A tyrosine, with glycine, proline and leucine nearby, marked the largely helical site examined here on a Streptomyces serine/threonine-protein kinase. All structures and outcomes were computed predictions, and none was measured in a laboratory.

Target sequence: MGLREAHGARPSGRFARILAGRYRLDALIGSGGAADVHRGFDLRLRRPVAVKIFRAGTGFDTEEDFRSEAVILARLHHPGLVTAYDAGRHDGEAFLVMQLVDGPTLKARLAQSPLSGEATAALGAELADALAHAHEEGIIHRDVKPSNILLDASGRPHLTDFGISRRLDATTRTATGTLVGTAAYLSPEQVLGRPVGRPADVYALGLVLLECLTGRLEYDGTPLEAAIARV

Starting minibinder sequence: HKENKRFKKAWRRLLKMLFSQAGFDDLGFDPDDVDDIIDAIFDRYEDDSEDGYTEILRAFLKVFAVFATGDPDSLADLFKDFREPRRRR

Computed backbone of the complex, before any changes:
Amino acid sequence: MGLREAHGARPSGRFARILAGRYRLDALIGSGGAADVHRGFDLRLRRPVAVKIFRAGTGFDTEEDFRSEAVILARLHHPGLVTAYDAGRHDGEAFLVMQLVDGPTLKARLAQSPLSGEATAALGAELADALAHAHEEGIIHRDVKPSNILLDASGRPHLTDFGISRRLDATTRTATGTLVGTAAYLSPEQVLGRPVGRPADVYALGLVLLECLTGRLEYDGTPLEAAIARV
Amino acid sequence: HKENKRFKKAWRRLLKMLFSQAGFDDLGFDPDDVDDIIDAIFDRYEDDSEDGYTEILRAFLKVFAVFATGDPDSLADLFKDFREPRRRR
Repeated sequence: MGLREAHGARPSGRFARILAGRYRLDALIGSGGAADVHRGFDLRLRRPVAVKIFRAGTGFDTEEDFRSEAVILARLHHPGLVTAYDAGRHDGEAFLVMQLVDGPTLKARLAQSPLSGEATAALGAELADALAHAHEEGIIHRDVKPSNILLDASGRPHLTDFGISRRLDATTRTATGTLVGTAAYLSPEQVLGRPVGRPADVYALGLVLLECLTGRLEYDGTPLEAAIARV
Repeated sequence: HKENKRFKKAWRRLLKMLFSQAGFDDLGFDPDDVDDIIDAIFDRYEDDSEDGYTEILRAFLKVFAVFATGDPDSLADLFKDFREPRRRR
């Protein structure tokens, strides 16, 4: 098995980049507009981790907002949620250390084929239970969708990418007039600019389950057209 | 047949769980009425295929949207949607 790539990420090594003297970065496993996600290793606890490194100027730039969000996420402990282990800064970049779930997103899995009714119900029950836990802790996800659901080796789901909703809600949205989240999964109240609570997460989960059964987006169009069809 | 009965029970439980966890308490809905609506969805769309679960889930999302918006006219439309079960036609 080739552990070294001719180009790009390093599979392992003592000389890989180390954040805060503790977290070795081994490979880039995801890249988005706001952050990059790396597979890494906690040198102190000697376990694999995922490390999300946020780009400056992409939203939560204030140290207070980032740290406050990280503390809230650290309260979430449920098998269906990706657990946050630590948060910090290294060379001015904020980072979040979290549970590594080694497997595809639900989005990638659904690109192959739909799920059976039985598999869909089982996955839905686990995700609903995970959302219930977050809601009991006062946390609304606000961006439930297949790309934010990771499947582990057993096919069990893990919801990730919380936190964007907490402090960007009414004030930030009013000031910019910009909706947050992927339009295909917005709830009716999100499109109408109404207060967003637990129903938004549940509605989005329902759309995810529908996509599990059909293999396609239920409301594929402009955000406004899709939202109107929902109501 | 036997497998569909087991799957229908799991789906019914899932939808009731999803509805209750949405926290519509401040709208004052009677929990028994909500359970009756969800059960009526399953009775209306009794299809053992994957398309049956699709229709059940679509109906659930319509009901859910009505509760999420809290609009009295939408509630009237909801009752109209379930007065004429599909199998009557």

The binder had 89 residues, and every higher-numbered residue below belongs to the target. Binder helix 1 lay along the stretch from Gly117 to Ala132, while helix 3 covered that tyrosine, Tyr203, along with Gly206 and Leu210. Each mutant was made from and compared with the running best, initially the starting design.

The predicted interface after Glu50 to Tyr was plausibly far less stable. Neither side chain at this helix 3 position held a steady target contact, and the mutant gained one between Ala65 and Pro188. The contacts did not explain the loss.

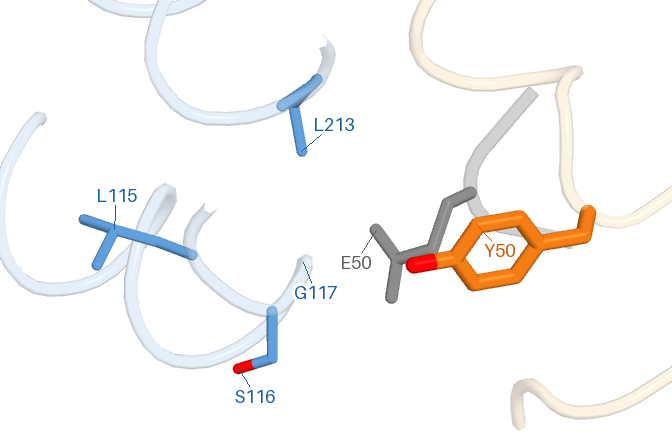
Glu50 to Tyr near target Ser116, Gly117 and Leu213, with the old side chain gray, the new one orange and target residues blue. Dashes in these pictures mark polar contacts in a single prediction; a bond that most other predictions lack is treated as absent in the text.

Leu18 to Ile, in helix 1, probably impaired modelled binding severely. Leucine had rested against Ala128 and Val202, whereas the mutant could not be placed on the target with confidence. Because the two residues are equal in size, the position of the branch may have mattered, for either packing or helix stability.

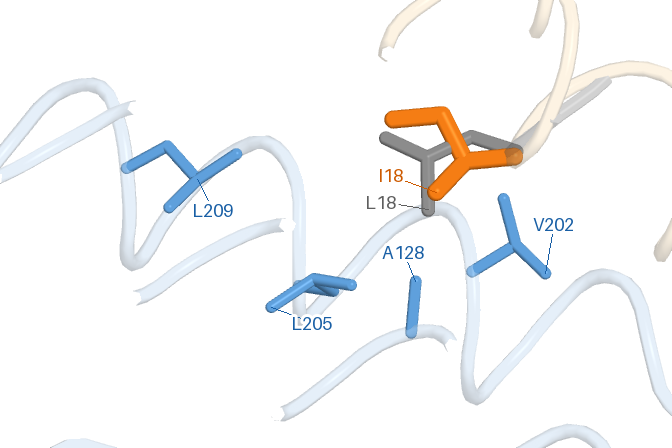
Leu18 to Ile beside target Ala128, Val202, Leu205 and Leu209.

There was reason to expect that Tyr53 to Met, Leu57 to His and Arg58 to Thr together made binding much weaker. In helix 3, Tyr53 had grazed Leu213, Leu57 had met Leu209 and Leu210, and Arg58 had touched Leu210 and formed a salt bridge with Glu218. No reliable arrangement emerged for the mutant. A polar ring among leucines and the missing charge were both possible causes.

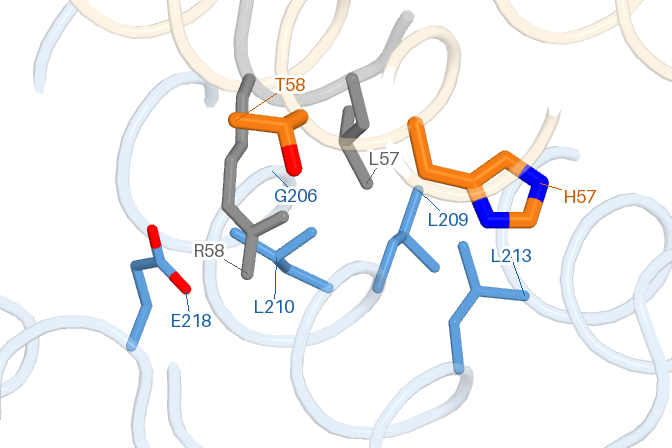
Leu57 to His and Arg58 to Thr, overlaid on the earlier pose, with target Leu209, Leu210 and Glu218.

After Leu61 to Ile, the modelled interface was plausibly much less stable. This helix 3 residue kept Tyr203, Gly206 and Leu207 and added Leu210, but Leu14 lost Ala125, and both Ala22 and Phe24 lost Pro199. Branching closer to the backbone may have shifted how the whole binder sat.

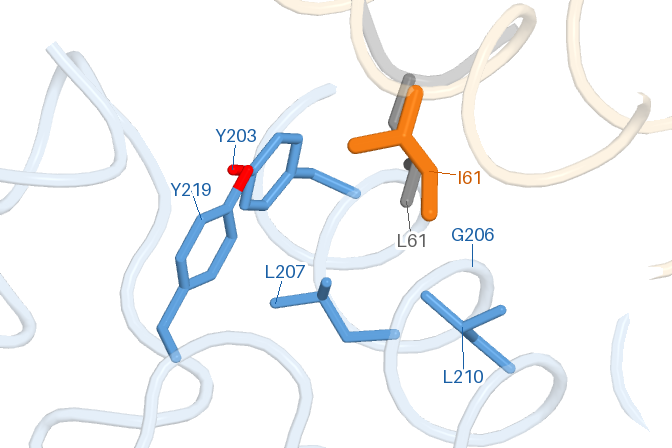
Leu61 to Ile with target Tyr203, Gly206, Leu207 and Leu210.

Phe7 to Lys, Thr54 to Phe and Ala68 to Lys probably weakened predicted binding greatly. Phe7 in helix 1 had lain against Glu118, while in helix 3 Thr54 had met Leu210 and Ala68 had brushed Glu189. The mutant's placement was uncertain, so neither lysine could be assigned an acidic partner, and no single substitution could be blamed.

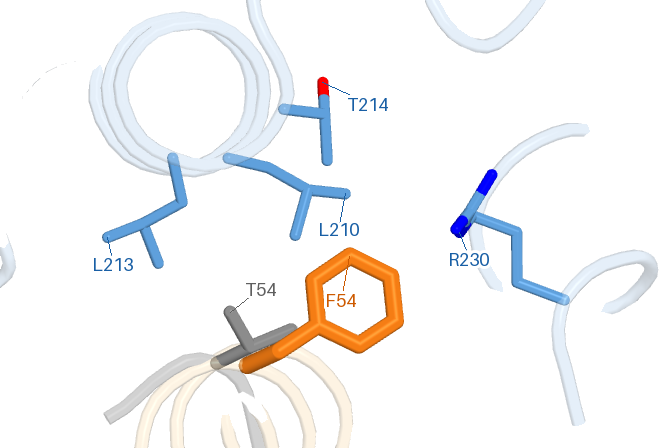
Thr54 to Phe near target Leu210, Leu213, Thr214 and Arg230.

Gln21 to Tyr, Leu57 to Met and Ala68 to Leu were expected to make binding far weaker. In helix 1, Tyr21 exchanged glutamine's hydrogen bond to the Ala128 backbone for one to Asp129 and gave up Val202. Met57 added Gly206 to its leucine partners, and Leu68 reached Pro188, Glu189, Pro199 and Tyr203. The broader contact left the outcome unexplained.

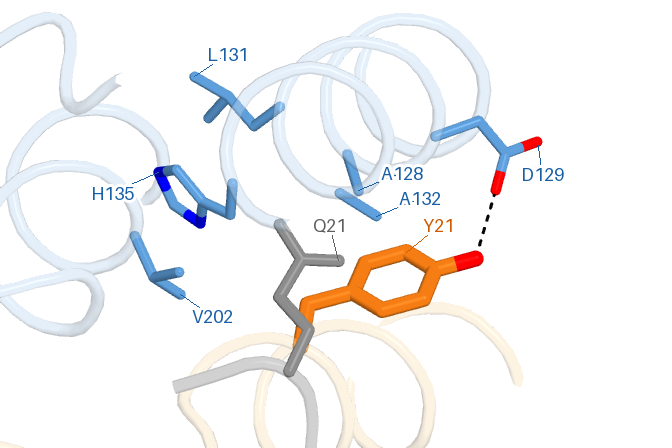
Gln21 to Tyr with target Ala128, Asp129, Ala132 and Val202.

The computed interface after Leu14 to Lys, Phe24 to Leu and Arg58 to Asp was plausibly far less stable. Leu14 in helix 1 had covered Ala121, Gly124 and Ala125, loop residue Phe24 had touched Pro199, and Arg58 had paired with Glu218. No dependable complex was obtained. Lysine on a nonpolar patch and aspartate facing a glutamate could each have contributed.

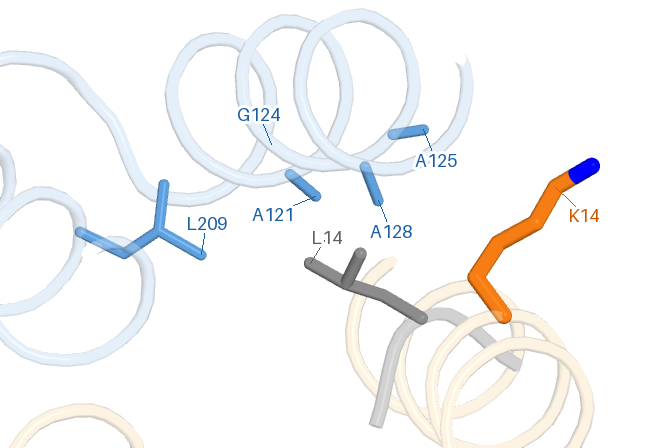
Leu14 to Lys, overlaid on the earlier pose, with target Ala121, Gly124 and Ala125.

Gln21 to Thr probably improved predicted binding. Threonine preserved the hydrogen bond to the Ala128 backbone and the contacts with Ala132 and Val202. It also reached Leu131, and its backbone formed a hydrogen bond with His135, while Trp11 gained packing against Gly117. The shorter side chain may have let helix 1 settle more snugly. This mutant became the running best.

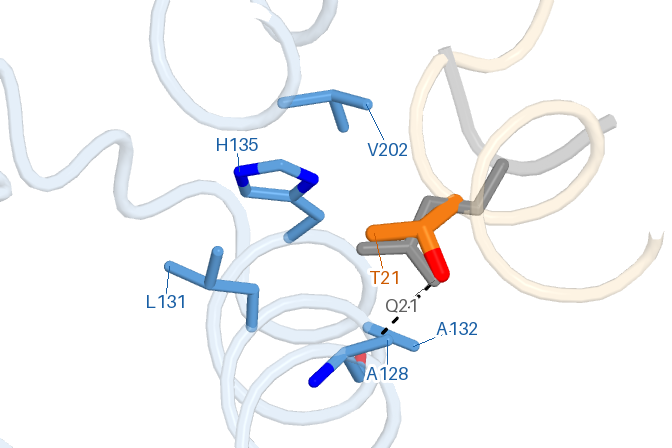
Gln21 to Thr among target Ala128, Leu131, Ala132, His135 and Val202.

There was reason to expect that Phe7 to Ile, Ala10 to Tyr and Phe64 to Tyr made binding stronger. In helix 1, Ile7 stayed against Glu118, and Tyr10 covered Ala121 and Ala122, where alanine had scarcely reached Ala121. In helix 3, Tyr64 kept Pro199 and Tyr203, left Val202 and added Pro188 and Glu189. It formed hydrogen bonds with Glu189 and the backbone of Pro199 and Ala200, polar partners suited to a hydroxyl.

Elsewhere, Leu14 gained Leu209 and Tyr53 gained Gly117, although Thr21 lost both hydrogen bonds. Either new tyrosine may have helped, but neither was tested alone. All three substitutions were carried forward.

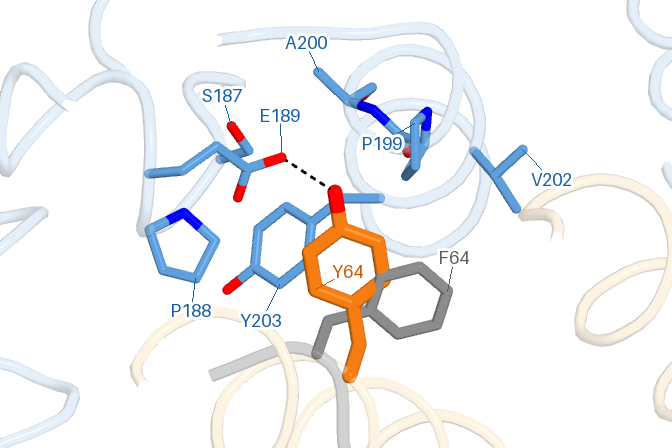
Phe64 to Tyr with target Pro188, Glu189, Pro199, Ala200 and Tyr203.

After Leu14 to Phe, Thr54 to Val and Ala68 to Gln, the predicted interface was plausibly much less stable. Val54 extended from Leu210 to Leu213 and Thr214, and Gln68 leaned on Glu189 while its backbone hydrogen-bonded to Arg194. However, position 14 lost Ala121, Leu18 lost Leu205, and Thr21 lost Leu131 and Ala132, suggesting that helix 1 had been unseated.

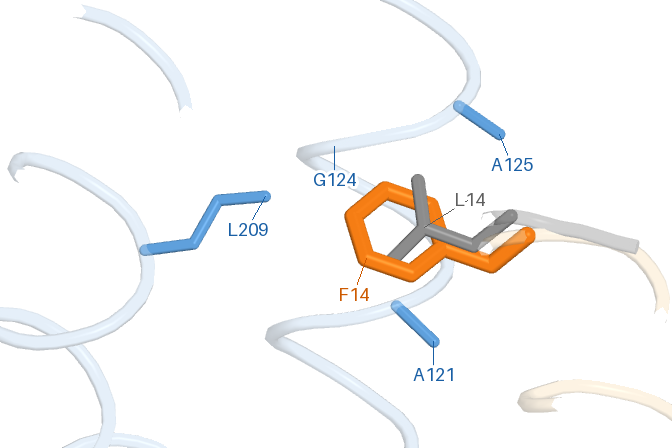
Leu14 to Phe beside target Ala121, Gly124, Ala125 and Leu209.

Leu14 to Phe alone probably impaired modelled binding severely. The ring kept Gly124 and Leu209 and traded Ala121 for Leu205. Along the same helix, Met17 lost Asp129, Leu18 lost Leu205 and Thr21 lost Leu131. Glycine and alanine let helices approach closely, and a bulky ring may have propped these two apart.

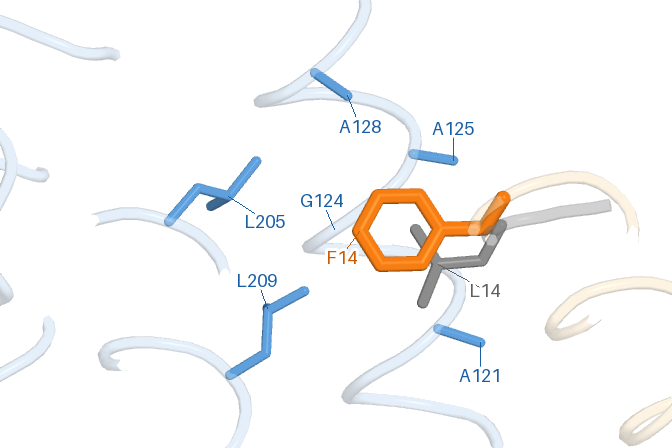
Leu14 to Phe with target Ala121, Gly124, Leu205 and Leu209.

Met17 to Tyr, in helix 1, was expected to make binding weaker. Tyrosine retained Ala128 and Asp129 but not Ala125. Although Ala68 gained Pro188, Leu18 parted from Leu205, and Thr21 from Leu131 and Ala132. Flexible methionine presumably followed this alanine-rich surface better than a rigid ring.

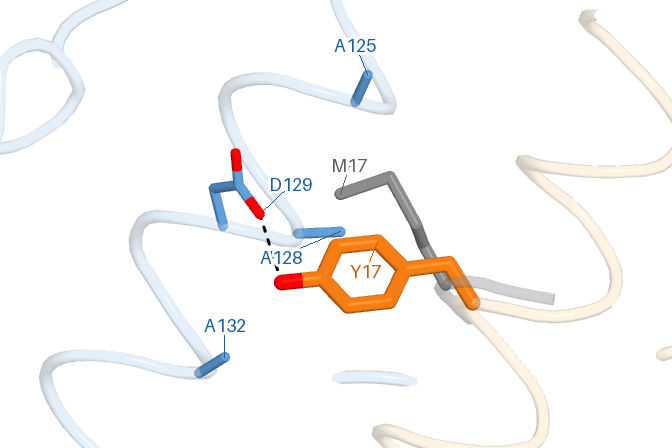
Met17 to Tyr near target Ala125, Ala128, Asp129 and Ala132.

The modelled interface after Glu3 to Lys, Leu14 to Phe and Thr54 to Val was plausibly far less stable. Lys3, early in helix 1, formed a new salt bridge with Glu118, but Arg6 lost its own bridge to that residue and Ile7 lost contact with it. Phe14 exchanged Ala121 for Ala125, Met17 lost Asp129, and Val54 again added Leu213 and Thr214. Given its effect alone, Phe14 was the likeliest cause.

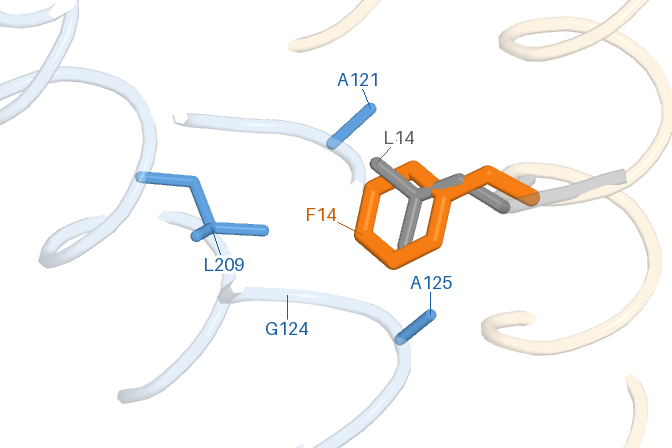
Leu14 to Phe against target Ala121, Gly124, Ala125 and Leu209.

Glu3 to Lys alone probably made no appreciable difference to predicted binding. Glutamate had lacked a steady partner, and lysine only grazed Glu118, which Tyr10 now also touched. A charge so near the chain's end may have been too mobile to matter. The substitution was not retained.

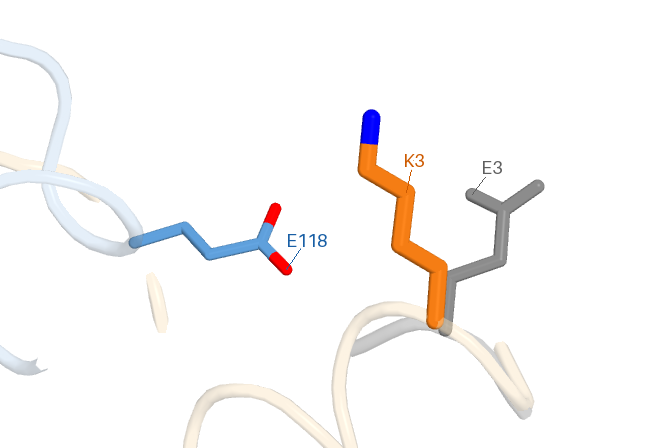
Glu3 to Lys near target Glu118.

There was reason to expect that Ala68 to Tyr made binding neither stronger nor weaker. Alanine had skimmed Glu189 and Arg194, whereas tyrosine lay against Pro199. Binder loop residues Asp26 and Leu27 lost that proline, and Asp26 lost its salt bridge with Arg198, so gain and loss may have cancelled. The running best was unchanged.

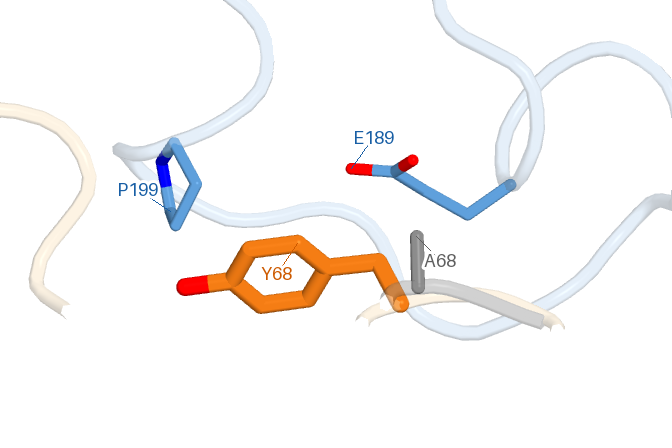
Ala68 to Tyr with target Glu189 and Pro199.

The best design overall carried Phe7 to Ile, Ala10 to Tyr, Gln21 to Thr and Phe64 to Tyr. It was predicted to bind far better than the starting design, with a confidently modelled interface.

Final sequence: HKENKRIKKYWRRLLKMLFSTAGFDDLGFDPDDVDDIIDAIFDRYEDDSEDGYTEILRAFLKVYAVFATGDPDSLADLFKDFREPRRRR

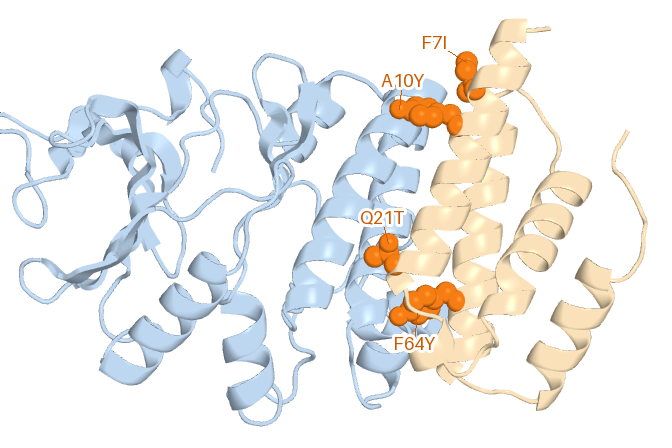
The final complex, with the target pale blue, the binder pale orange and side chains differing from the start as orange spheres.

Overall, the predictions favored two closely fitted binder helices with an aliphatic centre: Leu14 over Ala121 and Gly124, Leu18 against Val202 and Leu205, Leu57 against Leu209 and Leu210, and Leu61 over Tyr203 and Gly206. They preferred flexible methionine at position 17 and compact threonine at 21. Aromatic residues were accommodated toward the ends of the site, with Tyr10 and Trp11 near Ala121 and Tyr64 hydrogen-bonding around Glu189, although the two tyrosines were favored only as a set with Ile7. Around this centre, the best design paired binder Arg6, Asp26 and Arg58 with target Glu118, Arg198 and Glu218, respectively, and Glu50 hydrogen-bonded to the Gly117 backbone.

The predictions disfavored the aromatic replacements tried at positions 14, 17 and 50, isoleucine at 18 or 61, and combinations that put polar residues in the leucine centre while removing Arg58. Extra contacts at one position were a poor guide when contacts elsewhere were lost.